# Reading a nanobody interface, mutant by mutant

The target is a DUF4873 domain-containing protein from Yinghuangia seranimata: MENYAGTATILAGGTSYPCTAELVAAEFGAGGTAEWGGRLSVEDPDTAWAVTDAADPHVRLDGGEGPFTVAEVEGDTVLRIVGAGPVPWRT

The starting binder is a nanobody: QVQLVESGGGLVQVGGSLRLSCVVSGSVSSLFYMGWYRQAPGKRREMVADIFGEDFKDYAGSVKGRFTISRDNAKKTSYLQMNNVKPEDTGVYYCRLLNRNDYWGQGTQVTVSS

In silico complex, binder last:
């Protein structure tokens, strides 16, 4: 699967936050390494800020978990993210 | 050494068009996220448009329908096509590349005049 859409959990600052994930993966860069990222929608702006301030946030999906960086916050509650490491929904 | 170099800025009349380019030089792990940001005098830098993954694009509300972002992976270049420009589009436009590192260009000035 090159895309993931569904419920997920953000792990940030020792706290778990429910979210909805809309993520994509693409073969990108030298050596064919896949990159991933997209949108995580959270319930409220305080959650978005908490995740943005966290040092090492991760997203947990069905089938895996991966670290990410927040690129932007859209509106008050949508985090646009860039993932690090292996694509977390590929087993 | 990764560097981002913007070009294509300048003077443009209200209602006109301008195309900005951002060339990435050096060895990068990924072009997965590239963005265009702008800063008007006395204001904070704001996102104008970004592109991530294969072709997912997003735009600030103030430019939606007028600006188009694109990326040419073979040339390691991002473009911002600015159509129907307005005085409020005046500012310094910055290119951003985000992967494990957060890279910014030095900016290119766009000035919209009547």
């Amino acid at each position: 699967m090159e895309n993931y859409a569904g419920t997920a959990t953000i792990l940030a600052g020792g706290t778990s936050y429910p979210c909805t994930a809309e993520l994509v993966a693409a073969e990108f860069g030298a050596g064919g390494t896949a990159e991933w990222g997209g949108r995580l929608s959270v319930e409220d702006p305080d959650t978005a800020w908490a995740v943005t301030d966290a040092a090492d946030p991760h997203v947990r999906l069905d089938g895996g978990e991966g670290p990410f960086t927040v690129a932007e916050v859209e509106g008050d509650t949508v985090l646009r993210i860039v993932g690090a490491g292996p694509v977390p929904w590929r087993t | 050494q990764v560097q981002l170099v913007e070009s294509g800025g300048g003077l443009v009349q209200v209602g006109g068009s301008l195309r900005l380019s951002c060339v990435v030089s050096g060895s990068v792990s990924s072009l997965f996220y590239m963005g265009w940001y702008r800063q008007a005098p006395g204001k904070r830098r704001e996102m104008v448009a970004d592109i991530f993954g294969e072709d997912f694009k997003d735009y600030a509300g103030s430019v939606k329908g007028r600006f188009t972002i694109s990326r040419d992976n073979a040339k390691k270049t991002s473009y911002l096509q600015m159509n129907n420009v307005k005085p409020e589009d005046t500012g310094v436009y910055y290119c951003r590349l985000l992967n494990r590192n957060d890279y910014w260009g030095q900016g290119t000035q766009v000035t919209v005049s009547s």

The site lies mainly on the target's strands, mixing nonpolar residues (Val24, Ala71, Val82), small Gly37 and charged residues (Glu35, Arg39, Glu72, Arg80), with Phe28 on a loop. The binder meets it with all three CDR loops and some framework.

Numbering is sequential along each chain, rather than an antibody scheme. Mutations are always in the binder, and the residues they contact are the target's. Every structure and outcome here is computed, not measured.

## 1. F32W+Y33F+D58R

In CDR1, Phe32 rests on Val24, Glu35, Trp36, Gly37 and Val82, and Tyr33 on Ala71 and Val82. In CDR2, Asp58 forms salt bridges with Arg39 and Arg80, near Glu74. Would this mutant hurt the binder's grip?

Result: Yes, predicted binding weakens, and the starting design stays. No reliable pose emerges. Arg58 might repel the target's arginines, but no mutation can be singled out.

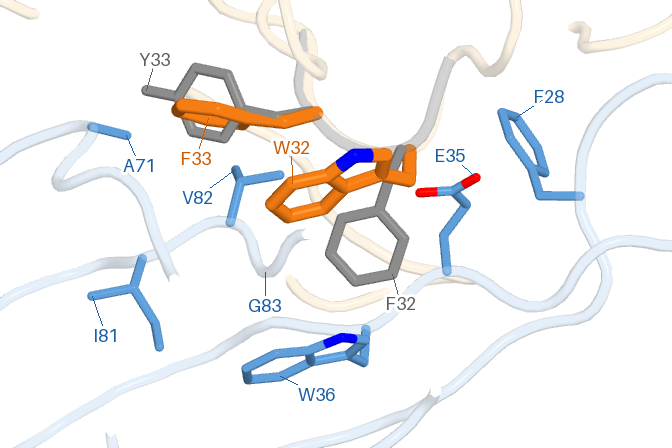
F32W+Y33F overlaid on the earlier pose near the target's Phe28, Trp36 and Val82, with old side chains gray, new ones orange and target residues blue. The close-ups each come from a single predicted structure, whose polar contacts are dashed; the text goes by what most predictions agree on, which may be fewer bonds.

## 2. Y33V

Tyr33 covers Ala71 and Val82. Keep or toss a valine there?

Result: Either; predicted binding is about the same, and the starting design stays. Val33 only grazes Arg80, and the binder's Tyr37 and Met47 leave Glu72. New contacts, Asp50 with Arg39 and Phe56 with Met1, may compensate.

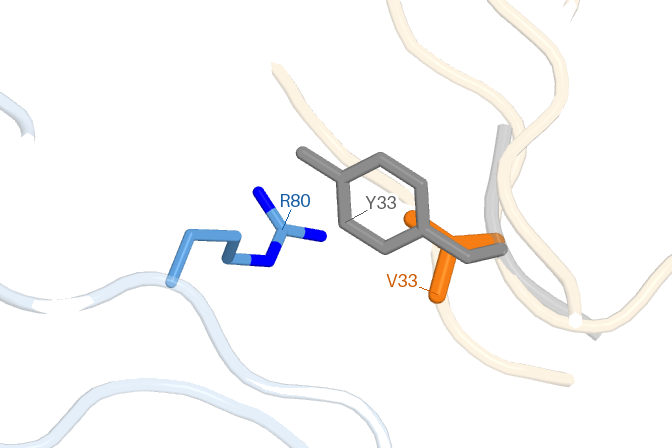
Y33V by the target's Arg80, with the old binder overlaid on the new pose.

## 3. K57I

Lys57, in CDR2, has no lasting contact with the target. How does isoleucine affect recognition?

Result: Predicted recognition improves greatly, making this the best design so far. Ile57 has no lasting contact either, but Phe52 gains Ile81, Glu54 gains Phe28, and Ser29 forms a backbone hydrogen bond with the target's Ala30. The effect seems indirect: perhaps a β-branched residue steadies the strand, or losing a positive charge helps near the target's arginines.

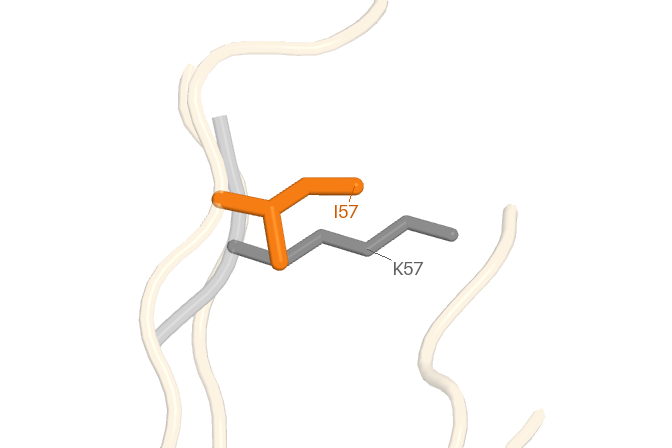
K57I, with no target residue near enough to draw.

## 4. F32L+Y33H+F52K

Phe32 now touches Val24, Phe28 and Glu35 through Gly37, while Tyr33 covers Ala71 and Val82. In CDR2, Phe52 lies over Gly37, Gly38, Arg80 and Ile81. Good or bad for binding?

Result: Very bad, by prediction, so K57I alone goes forward. The mutant cannot be placed with confidence. Lost aromatic packing and a lysine near Arg80 are both plausible causes.

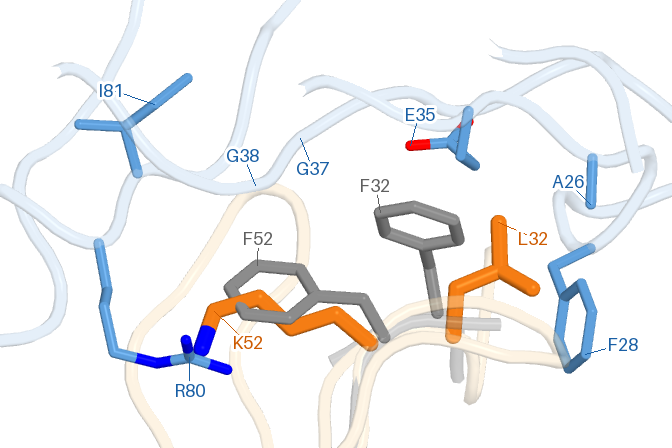
F32L+F52K overlaid on the earlier pose near the target's Phe28, Gly37 and Arg80.

## 5. L98R

Leu98, in CDR3, sits against Thr69, Ala71 and Val82. Would arginine loosen the grip?

Result: Yes, binding is expected to weaken, and leucine stays. Arg98 merely brushes those residues. A long, charged side chain probably suits this largely nonpolar patch poorly.

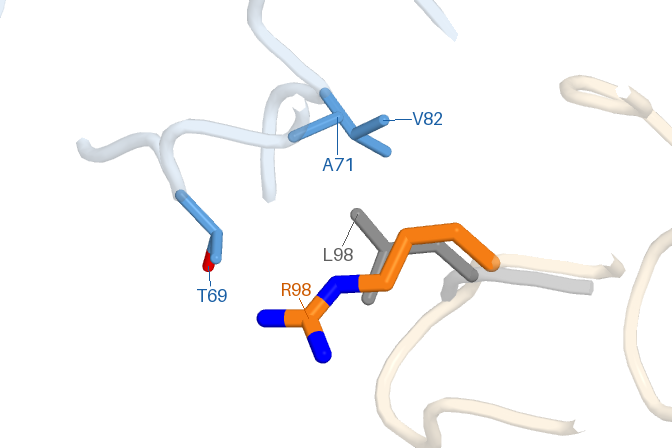
L98R beside the target's Thr69, Ala71 and Val82.

## 6. V28I+S29E+Y33F

In CDR1, Val28 has no steady partner, Ser29 bonds to Ala30 through the backbone, and Tyr33 covers Ala71 and Val82. Keep or toss?

Result: Toss; modelled binding worsens. Ile28 still finds no partner and Phe33 keeps tyrosine's contacts, while Glu29 loses the backbone bond and only skims Phe28 and Gly29. That loss may matter, though it is not tested alone.

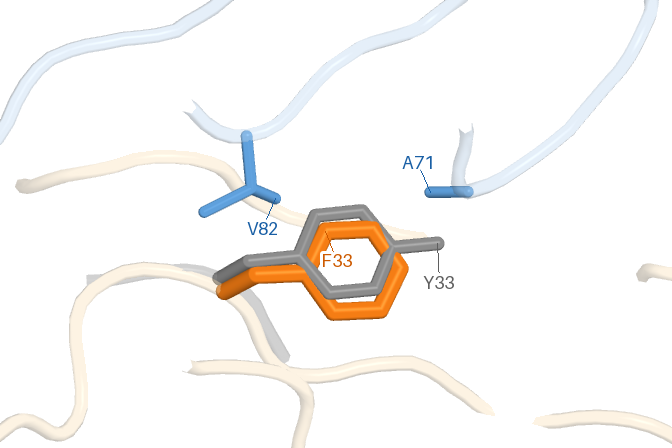
Y33F beside the target's Ala71 and Val82.

## 7. S29N+D55S+F56N

Ser29 bonds to Ala30. In CDR2, Asp55 grazes Met1, and Phe56 lies across Val24, Gly38 and Arg39. What happens to recognition?

Result: Predicted recognition suffers badly, and the mutant is dropped. Asn29 just brushes Phe28, Ser55 has no steady contact, and Asn56 hardly reaches Arg39. Losing the ring's broad packing is a likely contributor among these changes.

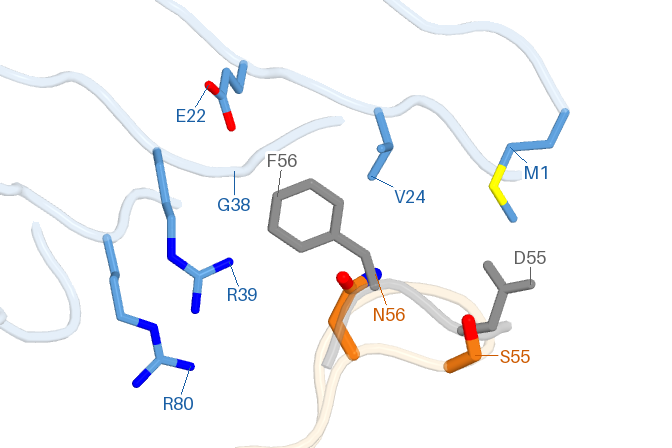
D55S+F56N near the target's Met1, Val24, Gly38 and Arg39.

## 8. S30Y

Ser30, in CDR1, nestles against Glu35. Is tyrosine good or bad for binding?

Result: Bad, in the prediction, so serine stays. Tyr30 reaches Ala26 and Phe28, but Ser29 loses its bond to Ala30, and Glu54 leaves Phe28. The bulky ring may shift the neighbouring loops.

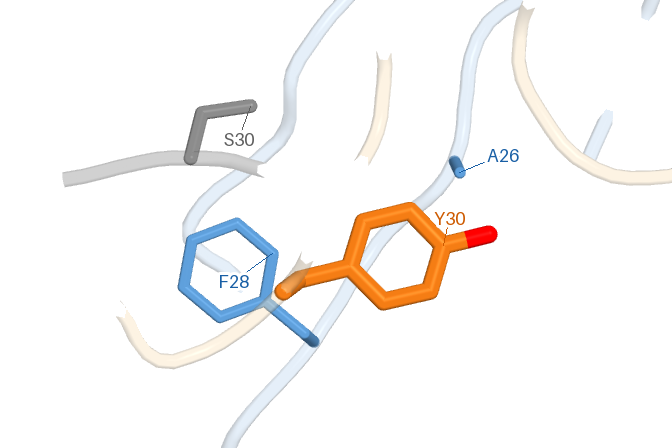
S30Y by the target's Ala26 and Phe28, with the old binder overlaid on the new pose.

## 9. F32N

Phe32 spans Val24, Phe28, Glu35, Trp36 and Gly37. Would asparagine hurt the grip?

Result: Yes, computed binding weakens, and phenylalanine stays. Asn32 keeps Phe28 and hydrogen-bonds to Glu35, but gives up the rest. The binder's Phe52 shifts onto Val24 and Trp36, leaving Gly38 and Arg80. A polar bond apparently cannot replace the ring's coverage.

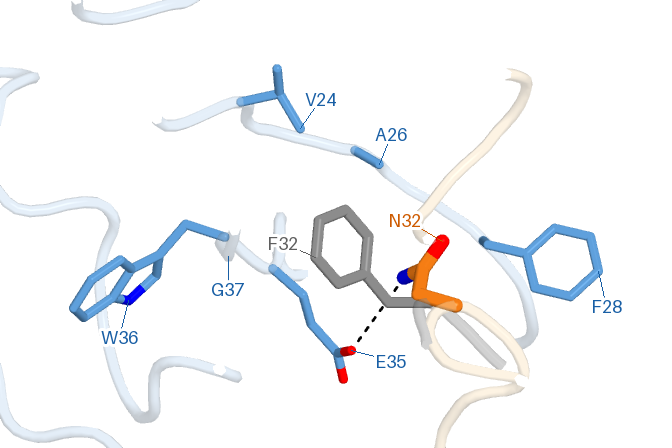
F32N near the target's Val24, Phe28, Glu35 and Trp36.

## 10. E54D

Glu54, in CDR2, leans on Phe28. Keep or toss the shorter acid?

Result: Keep; predicted binding improves, and K57I+E54D is the best design so far. Asp54 still touches Phe28, and Asp58 gains a salt bridge with Arg39. The shorter side chain may let the loop settle better, though its own contacts do not explain the gain.

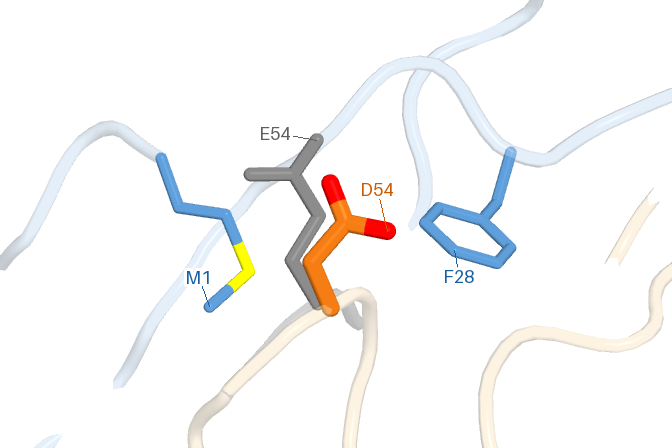
E54D near the target's Met1 and Phe28.

## 11. F32M

Phe32 still covers Val24, Phe28 and Glu35 through Gly37. How does methionine affect recognition?

Result: Modelled recognition suffers greatly, so phenylalanine stays. Met32 touches Ala26, Phe28 and Glu35 but leaves Val24, Trp36 and Gly37, and the binder's Phe52 again shifts. Being hydrophobic seems insufficient here; the flat ring probably matters.

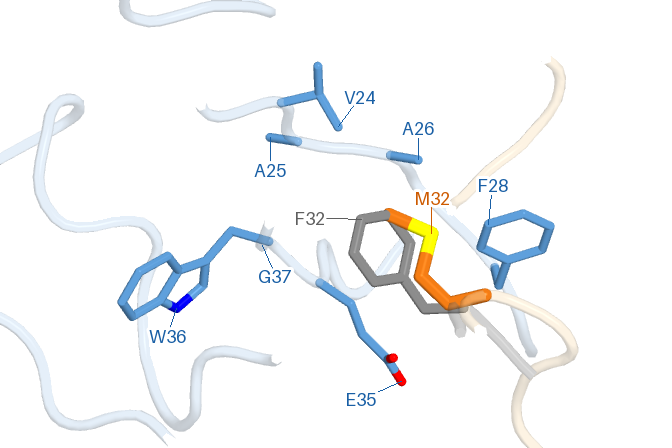
F32M near the target's Val24, Ala26, Phe28 and Trp36.

## 12. F32N

Phe32 has those same partners, and asparagine now replaces it in the design carrying E54D. Good or bad for binding?

Result: Predicted to be very bad, and it is dropped. Asn32 again holds only Phe28 and a hydrogen bond to Glu35, while Phe52 slides from Gly38 and Ile81 onto Val24 and Trp36. Phe32 may therefore also help position CDR2.

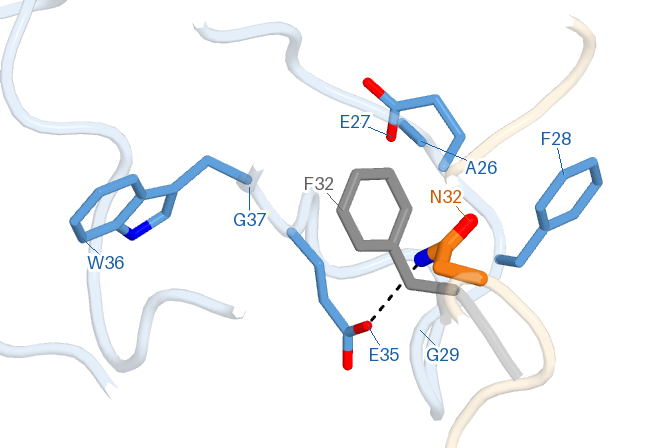
F32N near the target's Phe28, Glu35, Trp36 and Gly37.

## 13. F52I+D55A+D58S

Phe52 covers Gly37, Gly38, Arg80 and Ile81, and Asp55 grazes Met1. Asp58 touches Arg80 and pairs with Arg39, but sits near the like-charged Glu74. Would this mutant hurt the grip?

Result: No, predicted binding improves, and all three mutations join the best design so far. Ile52 keeps the glycines and Arg80, Ala55 settles on Val24, and Ser58 retains Arg80. Added nonpolar packing and less repulsion from Glu74 may outweigh the lost salt bridge, but the credit cannot be divided.

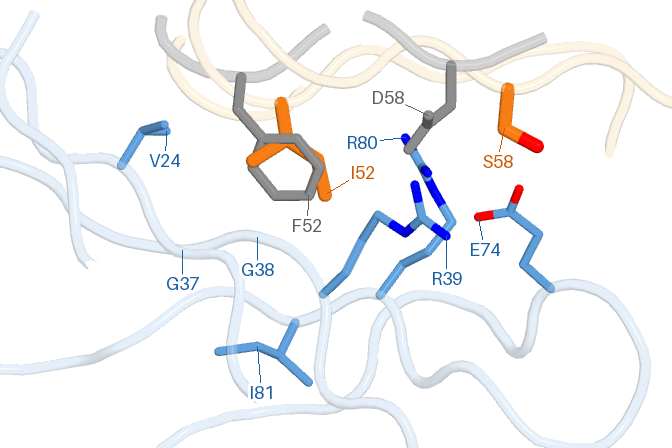
F52I+D58S near the target's Gly37, Arg39, Glu74 and Arg80.

## 14. F56D

Phe56 now lies on Glu22, Val24, Gly38 and Arg39, its backbone hydrogen-bonded to Arg80. Keep or toss an aspartate?

Result: Toss; binding is expected to worsen. Asp56 keeps the backbone bond and forms salt bridges with Arg39 and Arg80, but leaves Glu22, Val24 and Gly38. Ile52 also loses Gly37, and Ala55 loses Val24. Matching charges apparently does not repay the lost packing.

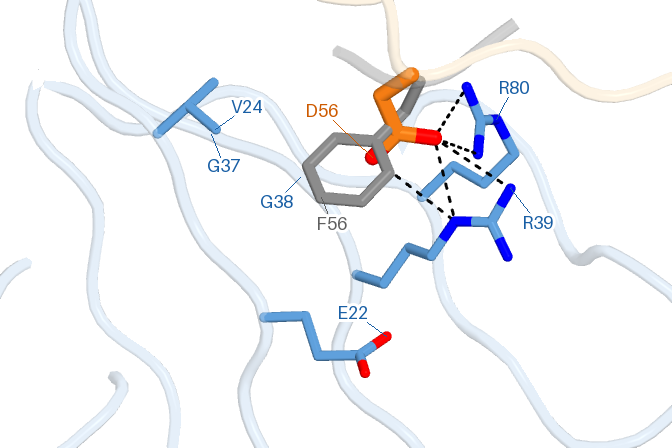
F56D near the target's Val24, Arg39 and Arg80.

## 15. F56R

Phe56 starts from the same contacts, between the target's Glu22 and Arg39. What does arginine do to recognition?

Result: Predicted recognition suffers severely, and phenylalanine stays. Arg56 retains only Val24 and the backbone bond to Arg80, and Ile52 and Ala55 lose the same contacts again. Repulsion from the target's arginines probably compounds the loss of the ring.

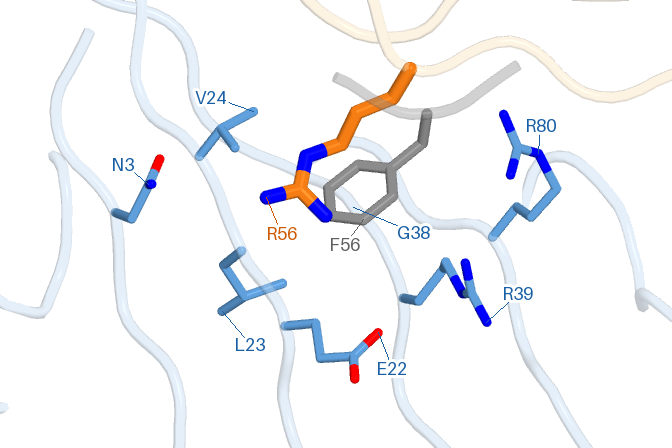
F56R near the target's Glu22, Val24, Arg39 and Arg80.

## 16. D50Q+L98Y+R100Y

Asp50, in CDR2, forms a salt bridge with Arg80. In CDR3, Leu98 covers Thr69, Ala71 and Val82, while Arg100 skims Ala84 and Gly85. Good or bad for binding?

Result: Very bad, as modelled, and the mutant is dropped. Both tyrosines pack and form hydrogen bonds, Tyr98 with Thr69 and the Val70 backbone, Tyr100 with the Gly83 and Ala84 backbone. However, Gln50 loses the salt bridge, Ile52 leaves Gly37 and Gly38, and Ser30 leaves Phe28. These losses may outweigh the gains, though no mutation is isolated.

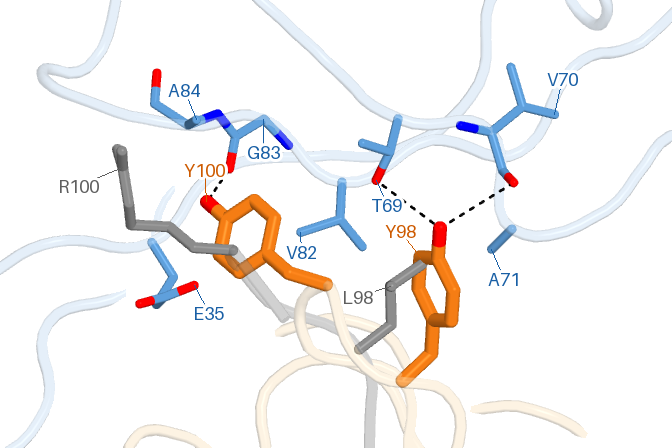
L98Y+R100Y near the target's Thr69, Val70, Val82 and Ala84.

## What this target wants

The overall best design carries F52I+E54D+D55A+K57I+D58S and is predicted to bind far better than the start, with a confidently modelled interface: QVQLVESGGGLVQVGGSLRLSCVVSGSVSSLFYMGWYRQAPGKRREMVADIIGDAFISYAGSVKGRFTISRDNAKKTSYLQMNNVKPEDTGVYYCRLLNRNDYWGQGTQVTVSS

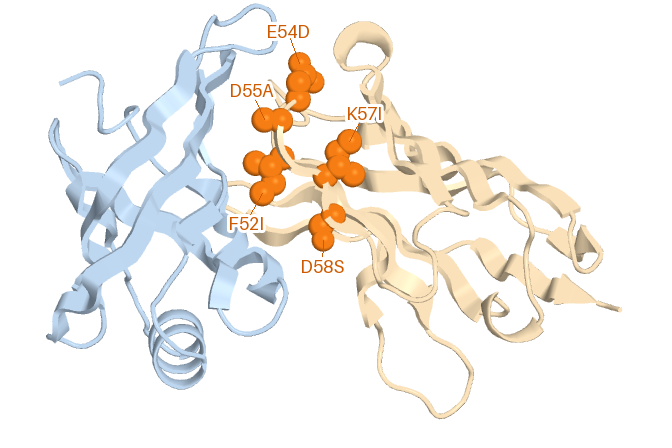
The final complex, with the target pale blue, the binder pale orange and side chains that differ from the start as orange spheres.

The predictions favor phenylalanine at binder positions 32 and 56, spread over the target's surface around Val24, Gly37 and Gly38. They favor leucine at 98 against Ala71 and Val82, and a small serine at 30, which hydrogen-bonds to Glu35. The binder's Asp50 pairs with Arg80 and its Tyr37 bonds to Glu72, though neither is mutated alone. Position 33 tolerates valine.

In CDR2, the predictions favor isoleucine at 57, despite its lack of direct contact, and aspartate at 54. Ile52, Ala55 and Ser58 are supported as a set.

They argue against replacing either phenylalanine, adding bulk at 30, placing arginine at 56 or 98, and giving up broad packing for a new hydrogen bond or salt bridge.